Mutational analysis of a nanobody designed against Virgibacillus acylphosphatase

The target is acylphosphatase from Virgibacillus: MITNIMVSGIVQGVGFRYATKQRAEVLNLKGYATNNADGTVSIRVDGENEQIQRFITEITNNPTQFGRVDHIDVSTINTKEDYHGFSIK

The starting nanobody, numbered sequentially along its chain, is: QVQLQESGGGLVQAGGSLRLSCVASGRISSSTAMVWFRQAPGKERKFVAAIRRGTTLYAESVKGRFTISRDNAKNTVHLQMNSLKPEDTAVYYCHSWDRSRNEHYWGKGTQVTVSS

Backbone model:
Amino acid sequence: MITNIMVSGIVQGVGFRYATKQRAEVLNLKGYATNNADGTVSIRVDGENEQIQRFITEITNNPTQFGRVDHIDVSTINTKEDYHGFSIK
Amino acid sequence: QVQLQESGGGLVQAGGSLRLSCVASGRISSSTAMVWFRQAPGKERKFVAAIRRGTTLYAESVKGRFTISRDNAKNTVHLQMNSLKPEDTAVYYCHSWDRSRNEHYWGKGTQVTVSS
């Protein structure tokens, strides 16, 4: 099961995906973060459940000193994707 | 060190209400997100609601039914749960992250059981 996170707000052009990748790596999480055309950021993450919960709280707290998180949608996706680290797409 | 303690859980009939509280025993900045998660039997913990600097965020499944609020003077976050449904049955946990110390704090959880 892969955790899917959609983040809205001022989250593009403020280092958000980079900060997200750094936090994922510290927490030993795999997946990716990508900018969407509508200004949101999509995140997929896989790893130990407790580390995923920590990651969600960090994203909600905005891992950068800039920007603003206005909305977060967290869901579980049943997919066979296997990630080899955490990348920015 | 911050310790978080949840309270306010219990047994309630569907359609009823409960108010959860999460009290922090140490300093937590108002700019720090306080997050509620829940874990239903046999399932992974899932995001419920969060509050940071007065901005509130909700999982889609609880929007319009749950309200998160914060009393900074008492280091307390509340989750008002209205129109409860059996699928809201879970252990509810509060959680925070101290960014400057890179420390995560979890409460021990409070059980909410909604009977039909």

All structures, and the effect of each mutation, are inferred from computational predictions rather than measured.

In round 1, the H95Q change in CDR3 seems to hurt predicted binding. Binder H95 rests against target helix residues R54 and T57 and hydrogen-bonds to the latter. With glutamine, the binder cannot be placed reliably. A flexible amide may be a poor substitute for a ring that supplies both packing and a hydrogen bond. The starting design remains the baseline, which only an improvement replaces.

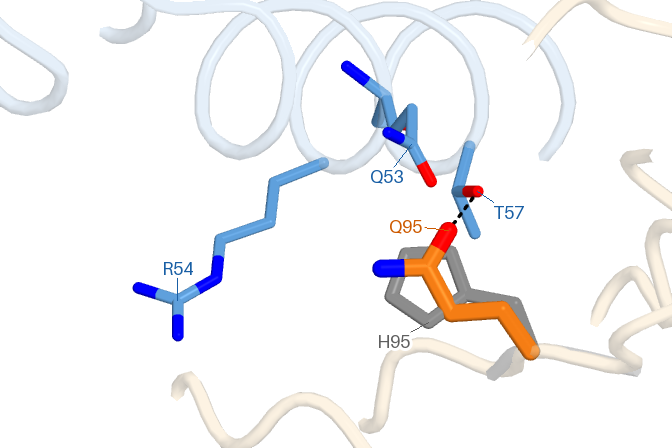
H95Q near target Q53, R54 and T57, with the old side chain gray, the new one orange and target residues blue. Throughout, dashed lines are the polar contacts of just the one model drawn; the text counts only contacts that most of the models share.

Round 2 tests R52Y/R99L, which the model suggests diminishes binding. Binder R52 in CDR2 hydrogen-bonds to target N61, and binder R99 in CDR3 to the target backbone at N62, P63 and T64. The variant has no dependable pose. Leucine cannot donate side-chain hydrogen bonds, a plausible cost, although the two mutations are not separated here.

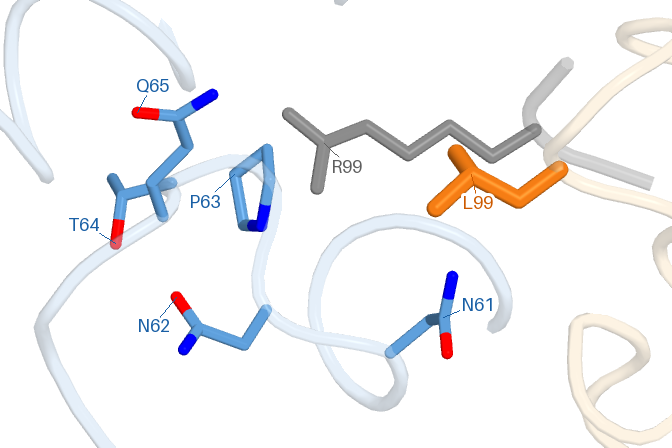
R99L beside target residues N61 to Q65.

Introducing T55F in round 3 gives tighter predicted binding. The CDR2 threonine only grazes target V69 and D70, whereas phenylalanine lies against target T60, V69, D70 and H71. The larger ring probably covers surface between helix and strand that threonine cannot reach. T55F enters the baseline.

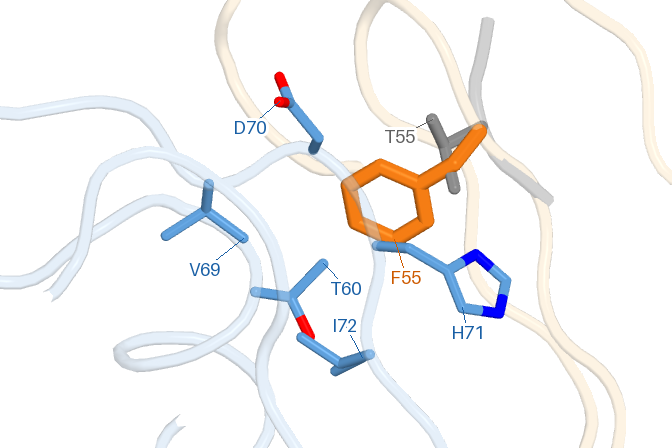
T55F among target T60 and V69 to I72, with the old binder laid onto the new pose.

With S31T in place in round 4, the binder appears to match the baseline in predicted binding. Either CDR1 residue only brushes target N61, so the added methyl group presumably has little to engage. Serine is retained.

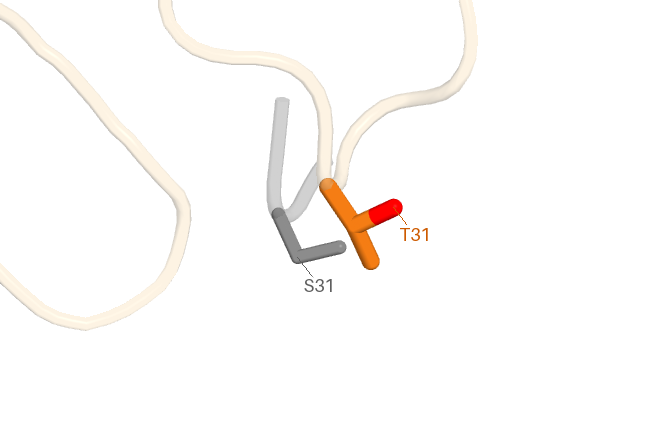
S31T, with no target residue close enough to draw.

In round 5, G54R/N102D presumably makes the binder superior to the baseline in modelled binding. Binder position 54 has no steady contact before or after. At binder position 102, a hydrogen bond to target R23 becomes a salt bridge, although the new negative charge sits near target E58. Binder R45 also loses its hydrogen bond to target Q53. The charge pair may outweigh these costs, but neither mutation is tested alone. Both are carried forward.

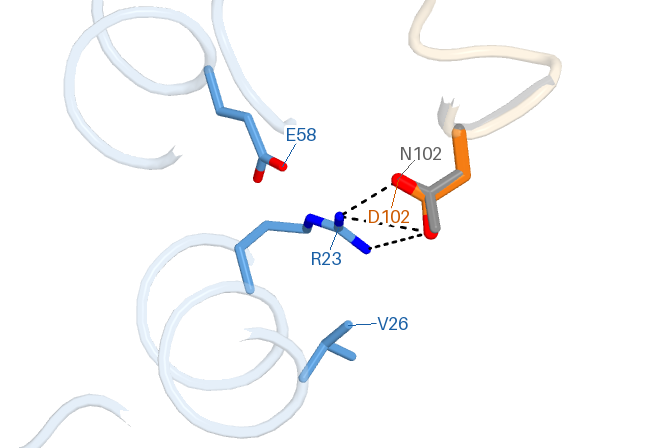
N102D with target R23, V26 and E58.

In round 6, R99L alone seems to hurt predicted binding. The arginine hydrogen-bonds to the target backbone at N62 and T64 and lies along P63 and Q65, while leucine merely skims target N61 to P63. Elsewhere, binder L57 gains packing, but binder E44 and R52 lose hydrogen bonds to target N49 and V69, respectively. The target loop's backbone carbonyls apparently favor a long donor, and R99 stays.

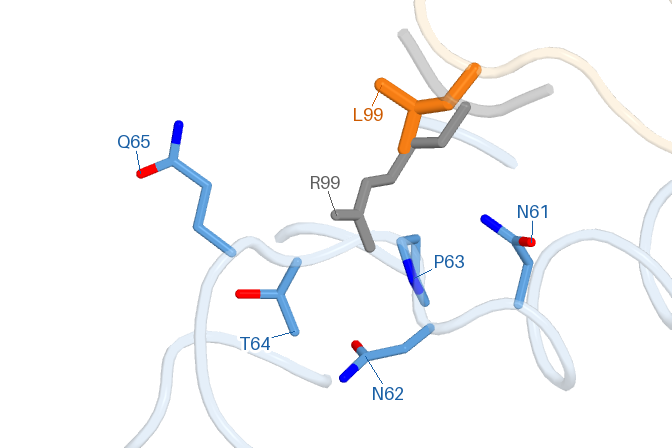
R99L alongside target N61, N62, P63, T64 and Q65.

Round 7 combines V35T/D102L, which according to the model greatly diminishes binding. Binder V35 sits against target T57, and binder D102 pairs with target R23. The mutations add polarity to the first contact and remove the charge from the second. No reliable pose emerges, so the contacts cannot show which matters more, and both are dropped.

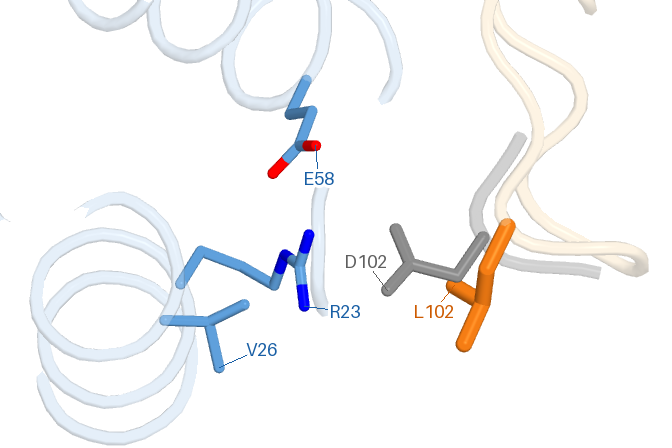
D102L with target R23, V26 and E58.

If T32P/R52Q is introduced, as in round 8, tighter binding is predicted. Binder position 32 stays in marginal contact with target N61. Binder position 52 gives up hydrogen bonds to the backbone of target N61 and V69 and settles against T60, while binder R54 now meets target R68. These contacts do not clearly explain the gain, though proline might stiffen CDR1. Both mutations join the baseline.

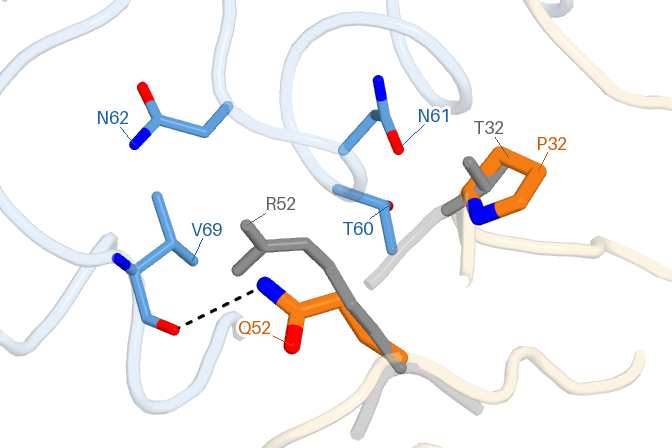
T32P/R52Q with target T60, N61, N62 and V69.

With V35R/H95S in round 9, the binder is predicted to fall far short of the baseline. Both original residues press against target T57, to which the histidine also hydrogen-bonds, and the variant cannot be placed with confidence. Arginine may crowd this stretch of helix, while serine may be too short to reach it. Neither is kept.

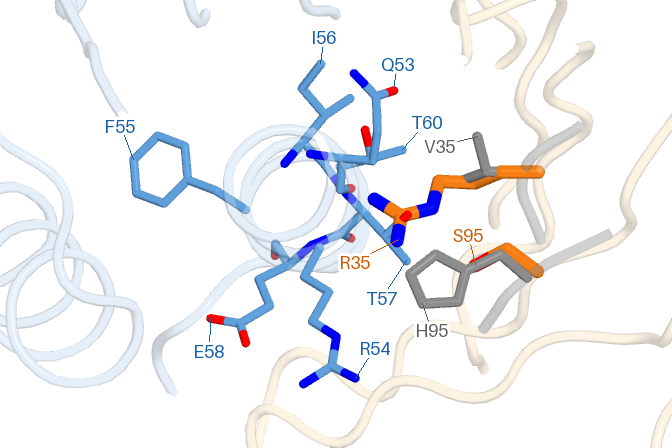
V35R/H95S laid onto the earlier design's pose, with target Q53 to E58 and T60.

In round 10, D98Q presumably leaves the binder on par with the baseline in computed binding. Neither CDR3 side chain holds a steady target contact, which likely explains why removing the charge matters little. Binder R54 picks up a contact with target D70 without evident benefit, and the baseline stands.

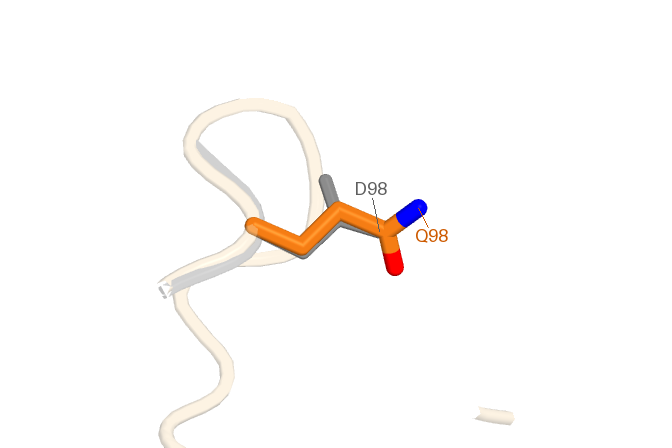
D98Q, with no target residue near enough to show.

In round 11, A33V/R54K seems to hurt predicted binding severely. Like alanine, binder V33 contacts target T60 and N61, but the backbone hydrogen bond to N61 is gone. Binder K54 stays near the like charge of target R68 without packing against it. Despite some new contacts elsewhere, binder W97 and R99 both lose their packing with target P63. The branched valine may push CDR1 off the helix, though its effect is not isolated. The pair is discarded.

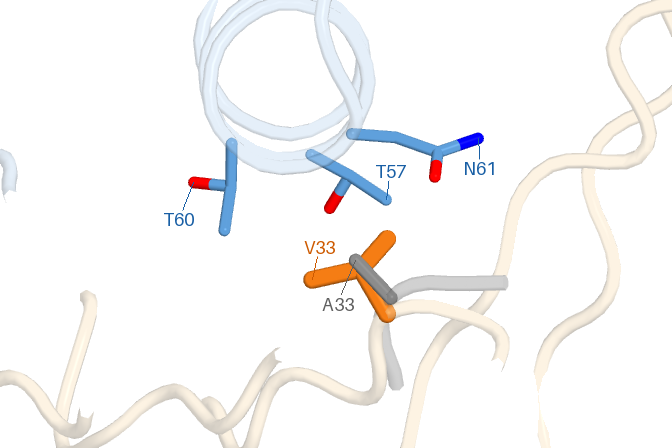
A33V facing target T57, T60 and N61.

Round 12 tests S96T/W97V, which the model indicates sharply weakens binding. Binder position 96 hardly reaches target T57 in either form. Binder W97, however, spans target R23, E58, N61 and P63 and hydrogen-bonds to E58, whereas valine meets only target T57. Target R23 also loses its salt bridge with binder D102 and engages binder R101 instead. Loss of the broad indole is the likelier cause, and neither mutation is kept.

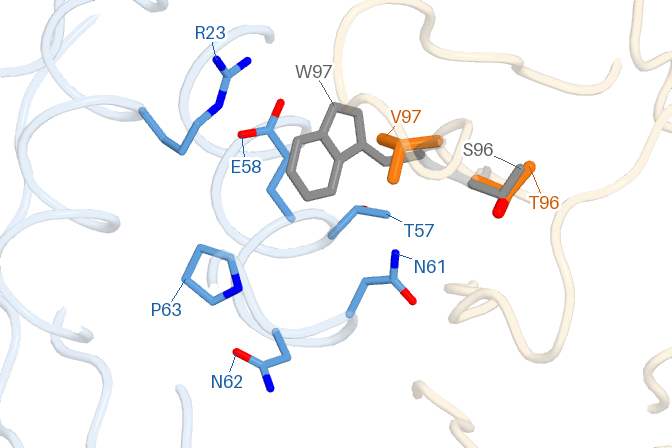
S96T/W97V with target R23, T57, E58 and N61 to P63.

Introducing T56E in round 13 leaves predicted binding steady. Both threonine and glutamate make only glancing contact with target H71, suggesting that this CDR2 position is peripheral. Binder R45 gains a backbone hydrogen bond to target Q53, but the baseline is unchanged.

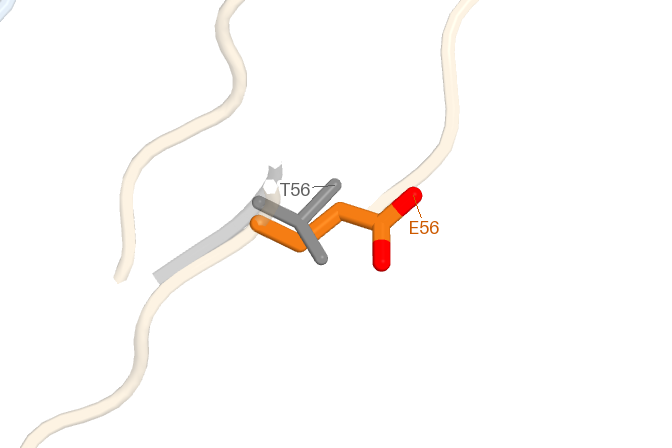
T56E, with no target residue within drawing distance.

With R54S/R99K in round 14, the binder appears to underperform the baseline in predicted binding. Binder S54 loses contact with target R68. Binder K99 keeps the hydrogen bonds to the backbone of target N62 and T64 but no longer packs along P63, T64 and Q65. Arginine's flat guanidinium may thus offer more than charge, although the serine could share the blame. Both arginines stay.

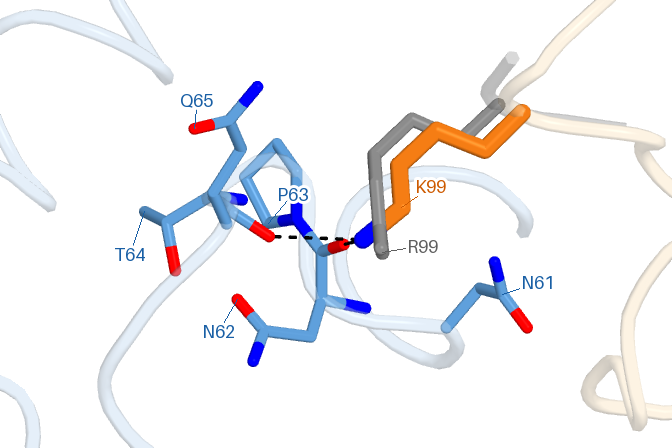
R99K beside target residues N61 to Q65.

In round 15, F55T/W97F is expected to make the binder far inferior to the baseline. Reverting binder position 55 reduces broad contact with target T60 and V69 to I72 to a slight touch on V69. Binder F97 still meets target E58 but lacks the indole NH to bond with it, and no longer reaches target R23, N61 or P63. New hydrogen bonds from binder Q52 to target N61 do not appear to compensate. Round 3 already favors F55, so the share due to W97F is uncertain. The pair is dropped.

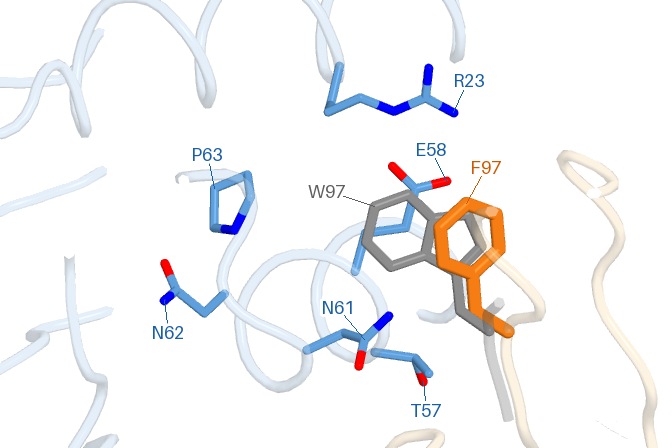
W97F with target R23, T57, E58 and N61 to P63.

In round 16, L57T/D102A seems to help predicted binding greatly. Binder T57 keeps leucine's contact with target I72 and adds a hydrogen bond to its backbone, while binder F47 gains packing against target I56 and V74. Binder A102 has no steady contact, forfeiting the salt bridge to target R23 but removing a like charge near target E58. A small hydroxyl side chain may suit the exposed strand backbone, and reduced repulsion may also contribute. Both mutations enter the baseline.

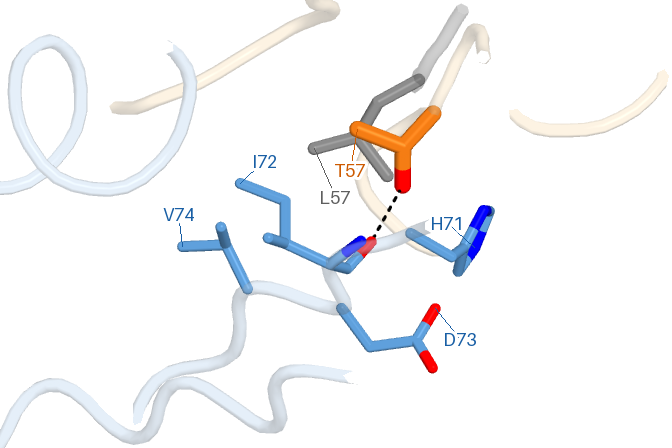
L57T along target H71, I72, D73 and V74.

Round 17 tests R54L/R99I, which by the model's account likely diminishes binding. Binder L54 still contacts target R68, now without the like charge. Binder I99, however, loses the packing with target P63 and the hydrogen bond to the T64 backbone, and binder W97 loses its bond to target E58. The resemblance to round 6 points to position 99, and the baseline is retained.

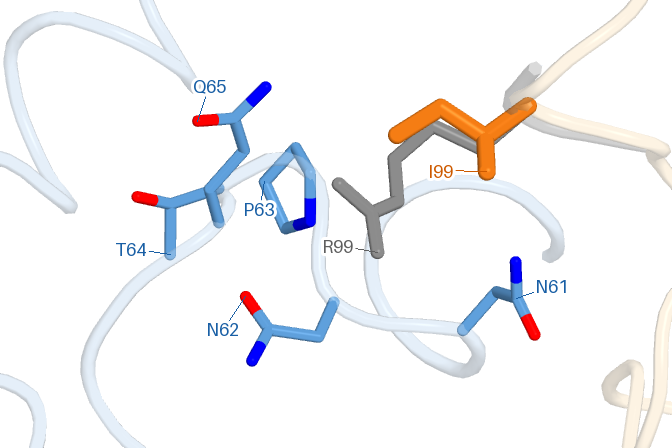
R99I beside target residues N61 to Q65.

Introducing R54P/W97L in round 18 gives much looser predicted binding. Binder P54 leaves target R68 and scarcely reaches V69. Binder L97 still meets target E58 and N61 but loses the hydrogen bond to E58 and the contact with P63. A smaller residue again seems unable to replace the indole, though proline could also distort CDR2. Neither is kept.

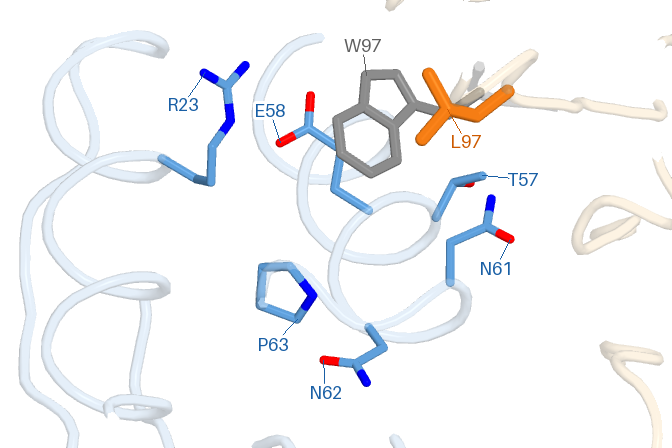
W97L with target R23, T57, E58 and N61 to P63.

With Q52T/H104E in round 19, the binder appears to match the baseline in predicted binding. Binder T52 largely withdraws from target T60. Binder E104 stays against target R54 but loses histidine's packing and hydrogen bond with target E58. Binder W97 gains contact with target R54 while losing its bond to E58 and its packing with N61. Attraction between the glutamate and target R54 might offset these losses, but no salt bridge is seen. The pair is not adopted.

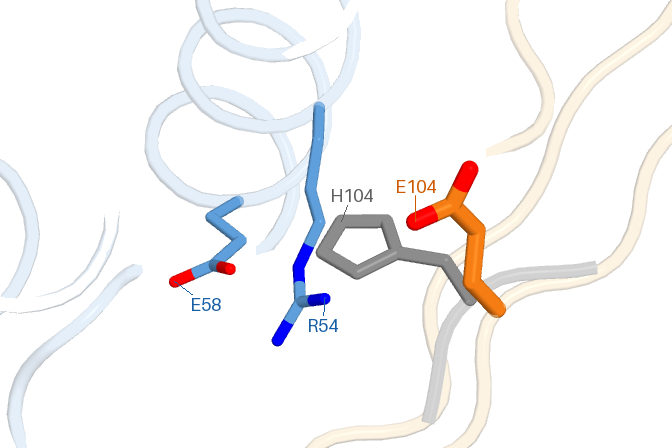
H104E with target R54 and E58.

The best design comes from round 16 and carries T32P/R52Q/G54R/T55F/L57T/N102A. Its interface is confidently modelled, and it is predicted to bind far better than the starting nanobody.

Its sequence is: QVQLQESGGGLVQAGGSLRLSCVASGRISSSPAMVWFRQAPGKERKFVAAIQRRFTTYAESVKGRFTISRDNAKNTVHLQMNSLKPEDTAVYYCHSWDRSRAEHYWGKGTQVTVSS

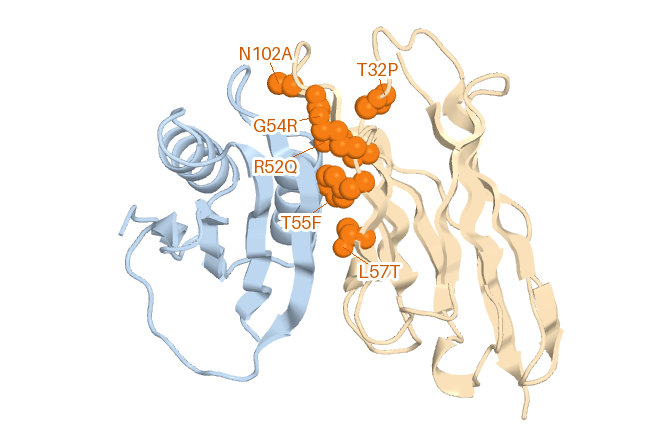
The final complex, with the target pale blue, the binder pale orange and side chains that differ from the start as orange spheres.

Overall, the predictions favor a binder that covers the target's helix, the following loop and the neighboring strand. Against the helix, they favor small residues at binder A33 and V35, histidine at 95 for target T57, and tryptophan at 97 to span target E58, N61 and P63. Binder framework residues F37, E44, R45, F47 and W106 also contact this helix but are untested. The target loop is best served by arginine at binder position 99, which combines packing with hydrogen bonding to the backbone. Along the strand, an aromatic ring at binder position 55 is the only isolated gain, and threonine at 57, bonded to the backbone of target I72, is favored together with alanine at 102.

Binder positions 31, 56 and 98 tolerate the mutations tried but gain nothing, positions 52 and 104 allow some change, and the salt bridge to target R23 appears dispensable. The predictions disfavor replacing binder H95 or R99 and, on the evidence of paired mutations, shrinking W97, enlarging A33 or placing a polar or charged side chain at V35.